Scientist: The target is BPTI/Kunitz domain-containing protein 3 from Pinctada maxima, or possibly one domain of it. The site spans helical surfaces and the C-terminal loop, and the binder is a nanobody.

Target sequence: QFDPSKWFMGSNLGGLQGFGVLPARCLNYLEAGYSRGNRLPSHRFFFNSTSGNCEQFVYYGRGGNRNNFRDVFKCMKSCGCKQQRNGGVPCNPPSQPVVRYYYDTFTKLCNTFQHTGCGGNSNHFKDWNDCFFTCGNGFET

Starting nanobody: QLQLVESGGGLVQAGGSMRLSCAASRNIDDYMLGWHRQAPGKQRELVAKILSGLIYYADSVKGRFTISRDNTKNTVYLQMNSLKVEDTAVYYCAAIHLETGEKYWGQGTQVTVSS

Predicted complex (target, then binder):
């Protein structure tokens, strides 16, 4: 069974600028749980520290760990938005850098950064509204 | 100063439908809009939010509630279908100015769902 924290360390060697301080729940490996009794399977999201993305999986209703979210926005808010910005990797074929948005946990605002257009992590948005809608601490108390 | 006034609340039987409206005192183009609710003895919770076509719903209301906005009328709506007793709460309209972060709240409208 894959250990996401082990993969995260291996992946970070290739993306050192993307390494950040994530909550421990975000570094738990994927654990789909097990089926017992009348608990039904459901679709959930987990933070994949290798890809830097919130990804869907089938949860069997029992067991698992805290890296398990009912919707993608809760996963992004808890994990994805808290990643350090990552400018990506060189594209193949080469392309000009583009301006993208990231959520800055210090200022609690979305700011711009240069991105290659290839690779990176999910703290990466094409416009300010998407960034703020996903990561901003607007209505939550 | 943005003022928000909710209307449309009241009593409805479980399984029924209700539409809430929130009229803003000025143009809402530069705001994220949302609906929150607070049941007796519970903390206020986000029900739905909308920004330029981006929409989020709380798990408890997905598939039953629909948020929409009409910027020409400076109004945001919450269509509530398949209502449950658990939906009973005071519903608040809320707005956040996108450039300043200033938050504005309405006074709320009571929704009561009877079994």

How do they meet?

Colleague: All the structures and binding outcomes here are computed by a model, and none is measured. Numbering runs sequentially along each chain, with no antibody scheme. The nanobody's CDR2 lies against target Phe133, while CDR1, CDR3 and framework residues gather around target Phe139.

Scientist: That is our working design, then. What happens in the first trial, with L54H and Y56S in CDR2?

Colleague: The pair is predicted to be deleterious. Binder Leu54 originally touches target Asn129, Asp130 and Phe133, while Tyr56 hydrogen-bonds to target Asp71 and rests against Phe73 and Phe133. The mutant cannot be placed reliably. Less hydrophobic cover for those rings may be the cause, though neither mutation is tested alone.

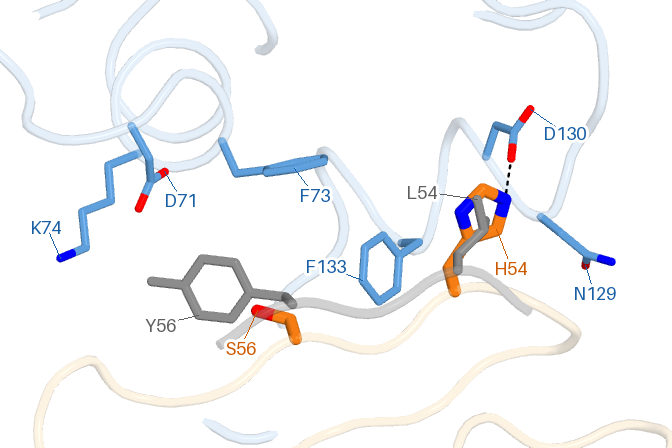
L54H and Y56S are shown with old side chains in gray, new ones in orange, and target residues including Asp71, Phe73 and Phe133 in blue. Throughout, dashed lines are the polar contacts of just the one model drawn; some don't hold up in repeat predictions, and the text doesn't count them.

Scientist: What about M32Y in CDR1?

Colleague: It gives a poorer predicted binder. The nanobody's Met32 contacts target Phe133 and Phe139, and with tyrosine the binding geometry becomes uncertain. A flexible methionine may fit beside those rings where a rigid aromatic cannot.

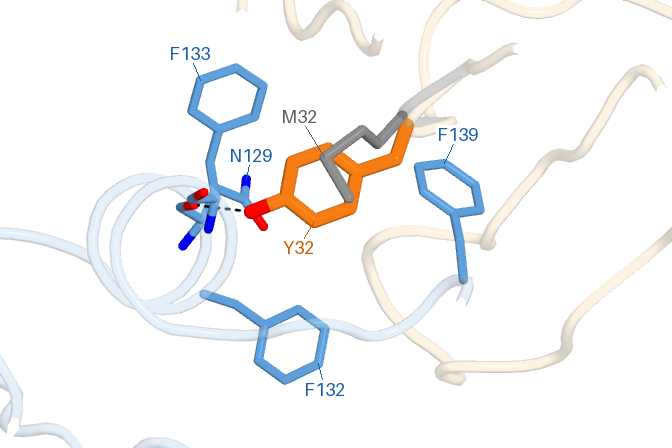
M32Y is shown with target Phe132, Phe133 and Phe139, with the old binder overlaid on the new pose.

Scientist: And L54F with Y56R?

Colleague: That variant is less likely to bind, by the model. No dependable arrangement emerges to replace the leucine's contacts or the tyrosine's hydrogen bond. Arginine could in principle pair with target Asp71, but it may replace the tyrosine ring poorly, and phenylalanine may crowd position 54.

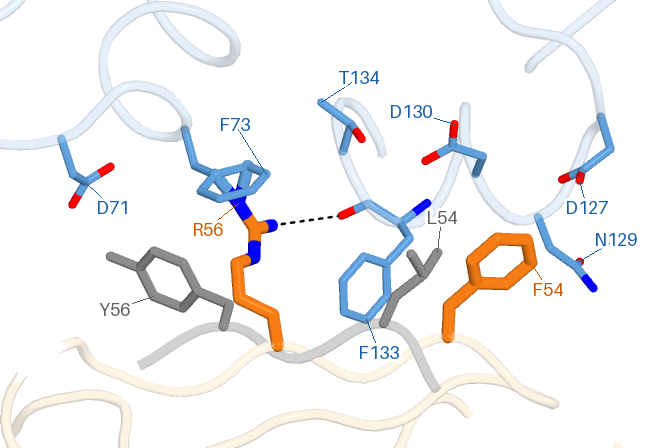
L54F and Y56R appear with target Asp71, Phe73, Asp130 and Phe133.

Scientist: In CDR3, how do I96R and E99R fare?

Colleague: Together they are inferior by the score. Binder Ile96 sits against target Gly138 and Phe139, while Glu99 has no lasting contact. The mutant's placement is unresolved, so the contacts cannot say which arginine is responsible.

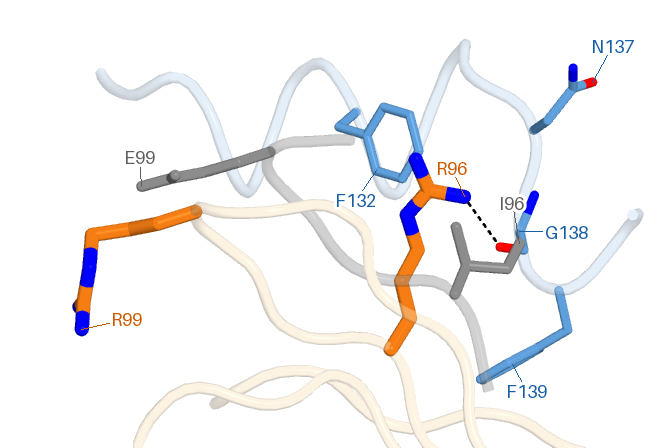
I96R and E99R are drawn with target Phe132, Asn137, Gly138 and Phe139.

Scientist: What does M32F do?

Colleague: It is predicted to be deleterious. Methionine's contacts with target Phe133 and Phe139 again give way to an uncertain complex. Since both aromatics fall short, I suspect the ring's shape matters more than tyrosine's hydroxyl.

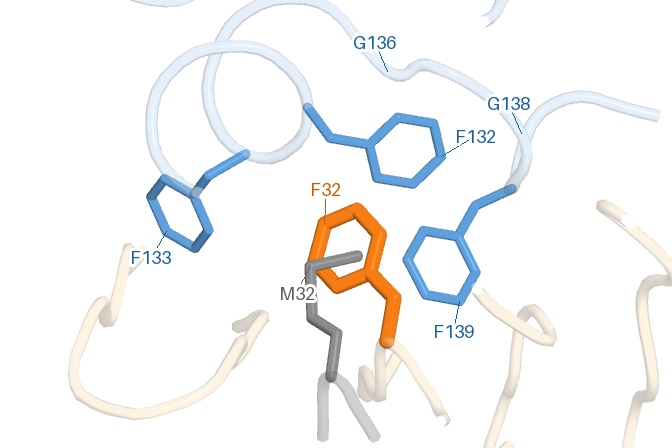
M32F is shown near target Phe132, Phe133 and Phe139.

Scientist: And D30N, also in CDR1?

Colleague: This is a better predicted binder, and it becomes the working design. Neither aspartate nor asparagine holds a steady contact with the target. Elsewhere, binder Ile96 gains contact with target Phe132, and binder Lys103 settles against target Gly138. Removing a negative charge may help indirectly, but the contacts offer no direct explanation.

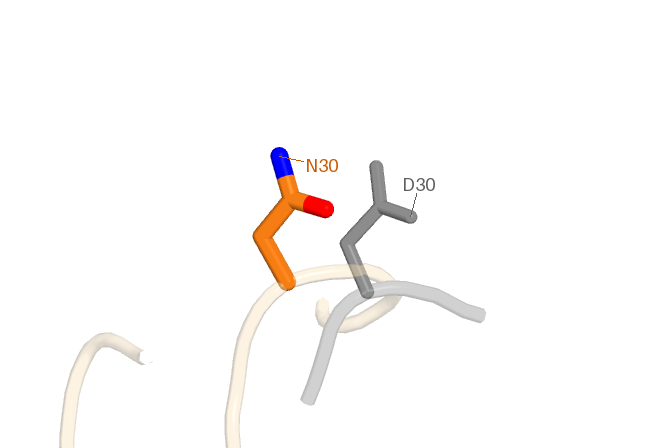
D30N is shown with no target residue close enough to draw.

Scientist: On that background, what comes of L54V and E99K?

Colleague: The model finds this variant far less likely to bind. Binder Leu54 lies against target Asn129 and Phe133 beforehand, and Glu99 only grazes target Leu109. Afterward there is no trustworthy pose. Valine's branching near the backbone may fit poorly, though the charge reversal could also matter.

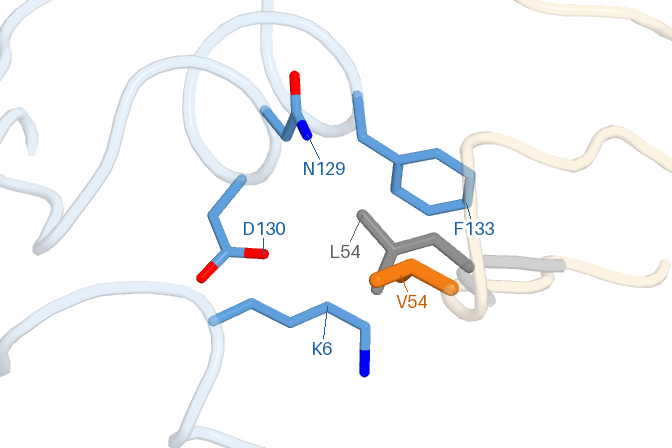
L54V appears with target Lys6, Asn129, Asp130 and Phe133.

Scientist: How about K49L with E99D?

Colleague: They are predicted to be strongly deleterious. Binder Lys49, in CDR2, hydrogen-bonds to the backbone of target Phe133 and lies along Phe133 and Phe139. Leucine's side chain cannot make that bond, and the mutant finds no convincing placement. Glu99 is marginal to the interface, so losing the lysine seems the likelier cause, although this trial doesn't isolate it.

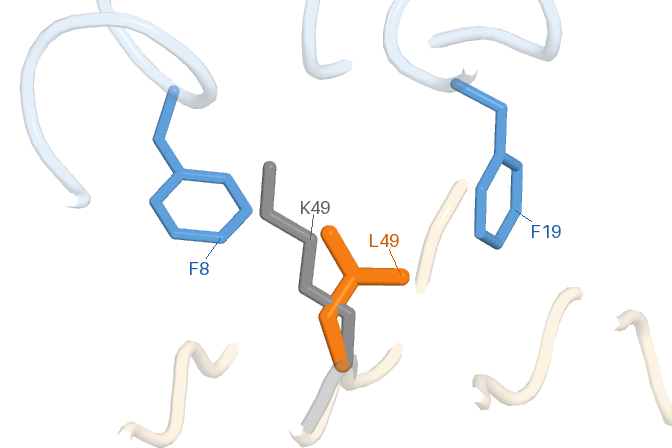
K49L is shown with target Phe8 and Phe19, with the old binder overlaid on the new pose.

Scientist: What if L54N is combined with I96R?

Colleague: The result is inferior by the score, so the D30N design stays. Binder Asn54 keeps leucine's contact with target Phe133, drops Asn129 and hydrogen-bonds to Asp130. Binder Arg96 keeps isoleucine's contacts with target Phe132 and Phe139 and bonds to the Gly138 backbone. Hydrogen bonds also appear elsewhere, but binder Met32 loses target Phe133, and binder Lys103 lets go of Gly138. These mixed changes don't clearly explain the outcome.

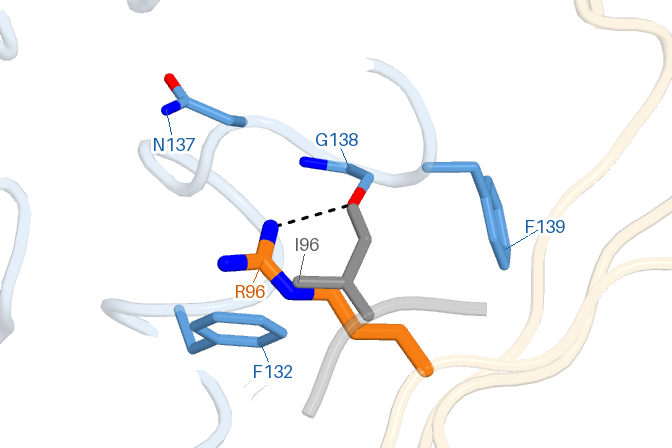
I96R is drawn with target Phe132, Asn137, Gly138 and Phe139.

Scientist: And S52G in CDR2 with T100S in CDR3?

Colleague: The pair is predicted to be beneficial, and both are kept. Binder Ser52 only brushes target Asn129, Gly52 has no stable contact, and position 100 has none either way. Binder Leu54 regains target Asp130, while the packing gained with D30N disappears. A shift in loop shape is possible, but the contacts leave the benefit unexplained.

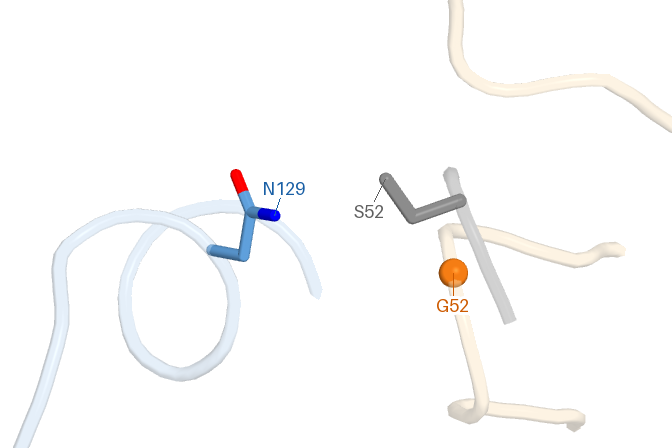
S52G is shown beside target Asn129.

Scientist: What does G101Q do in CDR3?

Colleague: It makes binding more likely, by the model, and joins the working design. Glycine makes no steady contact here, whereas glutamine reaches target Phe132. The added side chain plausibly helps by covering part of that ring.

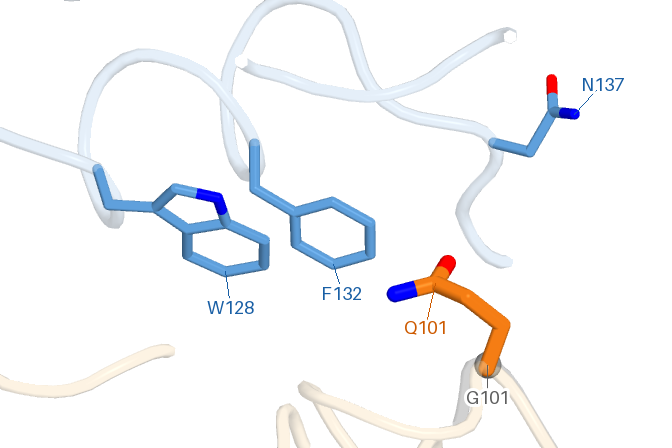
G101Q appears with target Trp128, Phe132 and Asn137.

Scientist: How do L54N and I96R fare on this working design?

Colleague: Here they are superior by the score, and both carry forward. Binder Leu54 touches target Lys6, Asn129, Asp130 and Phe133; asparagine keeps Phe133 and hydrogen-bonds to Lys6 and Asp130, suiting those charged neighbors. Binder Ile96 touches target Gly138 and Phe139; the longer arginine lies along Phe132, Asn137 and Phe139 and bonds to the Gly138 backbone. Binder Lys103 again loses its bond to Gly138 but now meets Phe139, and framework Arg44 forms a salt bridge with target Glu140. The same pair scores poorly before S52G, T100S and G101Q, so one or more of those apparently changes how it fits.

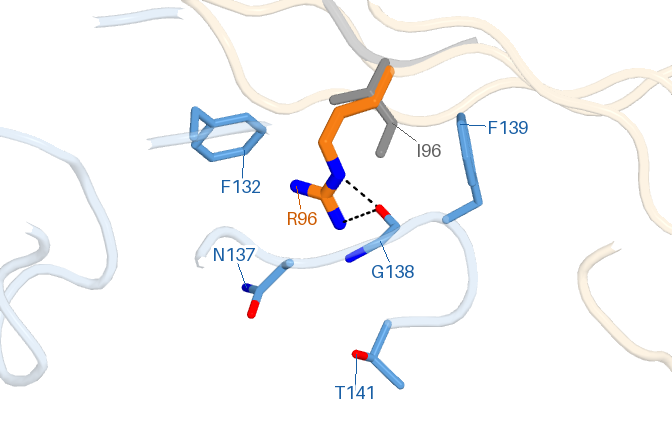
I96R is shown with target Phe132, Asn137, Gly138, Phe139 and Thr141.

Scientist: What about R96Q with K103H?

Colleague: That is a poorer predicted binder. Binder Gln96 retains target Phe132 and Phe139 but lacks arginine's Asn137 contact and Gly138 bond. Binder His103 retains target Phe139 but loses lysine's contact and backbone bond with Thr141. The salt bridge to target Glu140 also goes. Despite some new contacts elsewhere, the longer, positively charged pair seems better suited to the target's acidic tail.

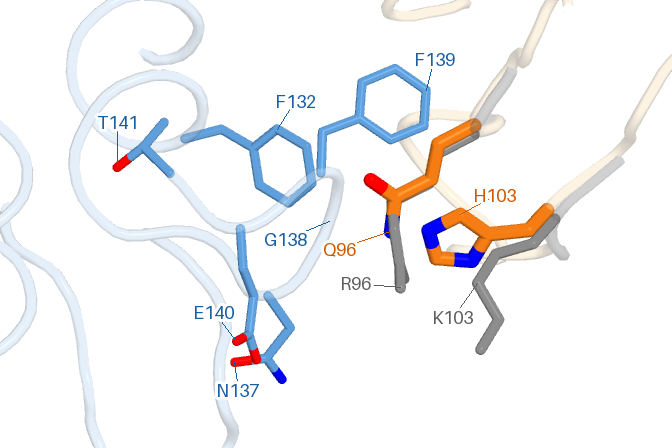
R96Q and K103H are drawn with target Phe132 and the stretch from Asn137 to Thr141.

Scientist: And G53S with N54L?

Colleague: The variant is far inferior by the score. Binder Gly53 only skims target Lys6, while Asn54 bonds to target Lys6 and Asp130, and the mutant cannot be positioned with confidence. Leucine cannot form those bonds, but earlier working designs accommodate it, so serine may also disturb a turn that favors glycine.

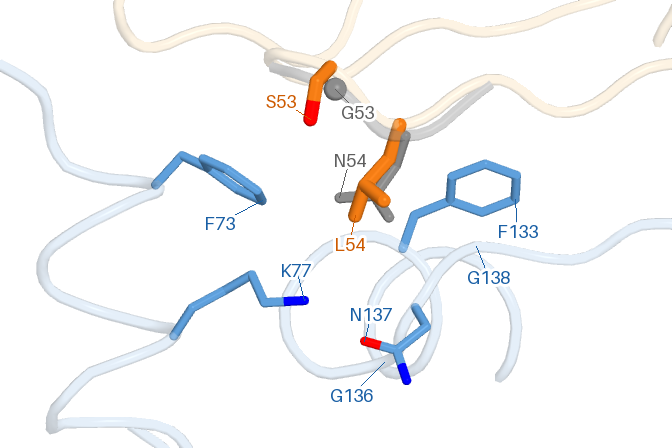
G53S and N54L are shown with target Phe73, Lys77 and Phe133, with the old binder overlaid on the new pose.

Scientist: Which design comes out best overall?

Colleague: The one carrying D30N, S52G, L54N, I96R, T100S and G101Q. It is a far better predicted binder than the start, with a confidently modelled interface.

Final nanobody: QLQLVESGGGLVQAGGSMRLSCAASRNIDNYMLGWHRQAPGKQRELVAKILGGNIYYADSVKGRFTISRDNTKNTVYLQMNSLKVEDTAVYYCAARHLESQEKYWGQGTQVTVSS

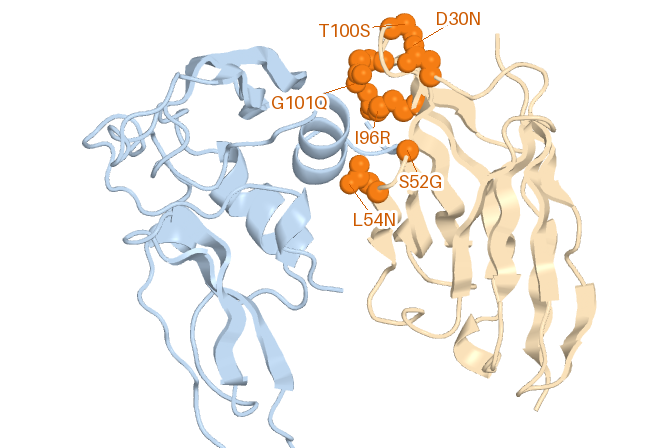
The final complex is shown with the target in pale blue, the binder in pale orange, and side chains that differ from the start as orange spheres.

Scientist: So what does this target want from a binder?

Colleague: The predictions favor covering its aromatic rings and hydrogen-bonding around their edges. Target Phe133 is enclosed by binder Lys49, Leu51, Asn54 and Tyr56, with the lysine bonding to its backbone, the asparagine to target Lys6 and Asp130, and the tyrosine to target Asp71. Target Phe132 is covered by the aliphatic stretches of binder Arg96, Leu98 and Gln101. Around target Phe139, the model prefers flexible Met32 and the long donors Arg96 and Lys103, supported by the nanobody's framework, where Arg44 pairs with target Glu140.

The predictions disfavor aromatics at binder position 32 and, on the weaker evidence of paired mutations, replacing Lys49, Gly53 or Tyr56. Asn54 and Arg96 are favored together only after other loop changes, so extra hydrogen bonds need to be judged within the whole interface.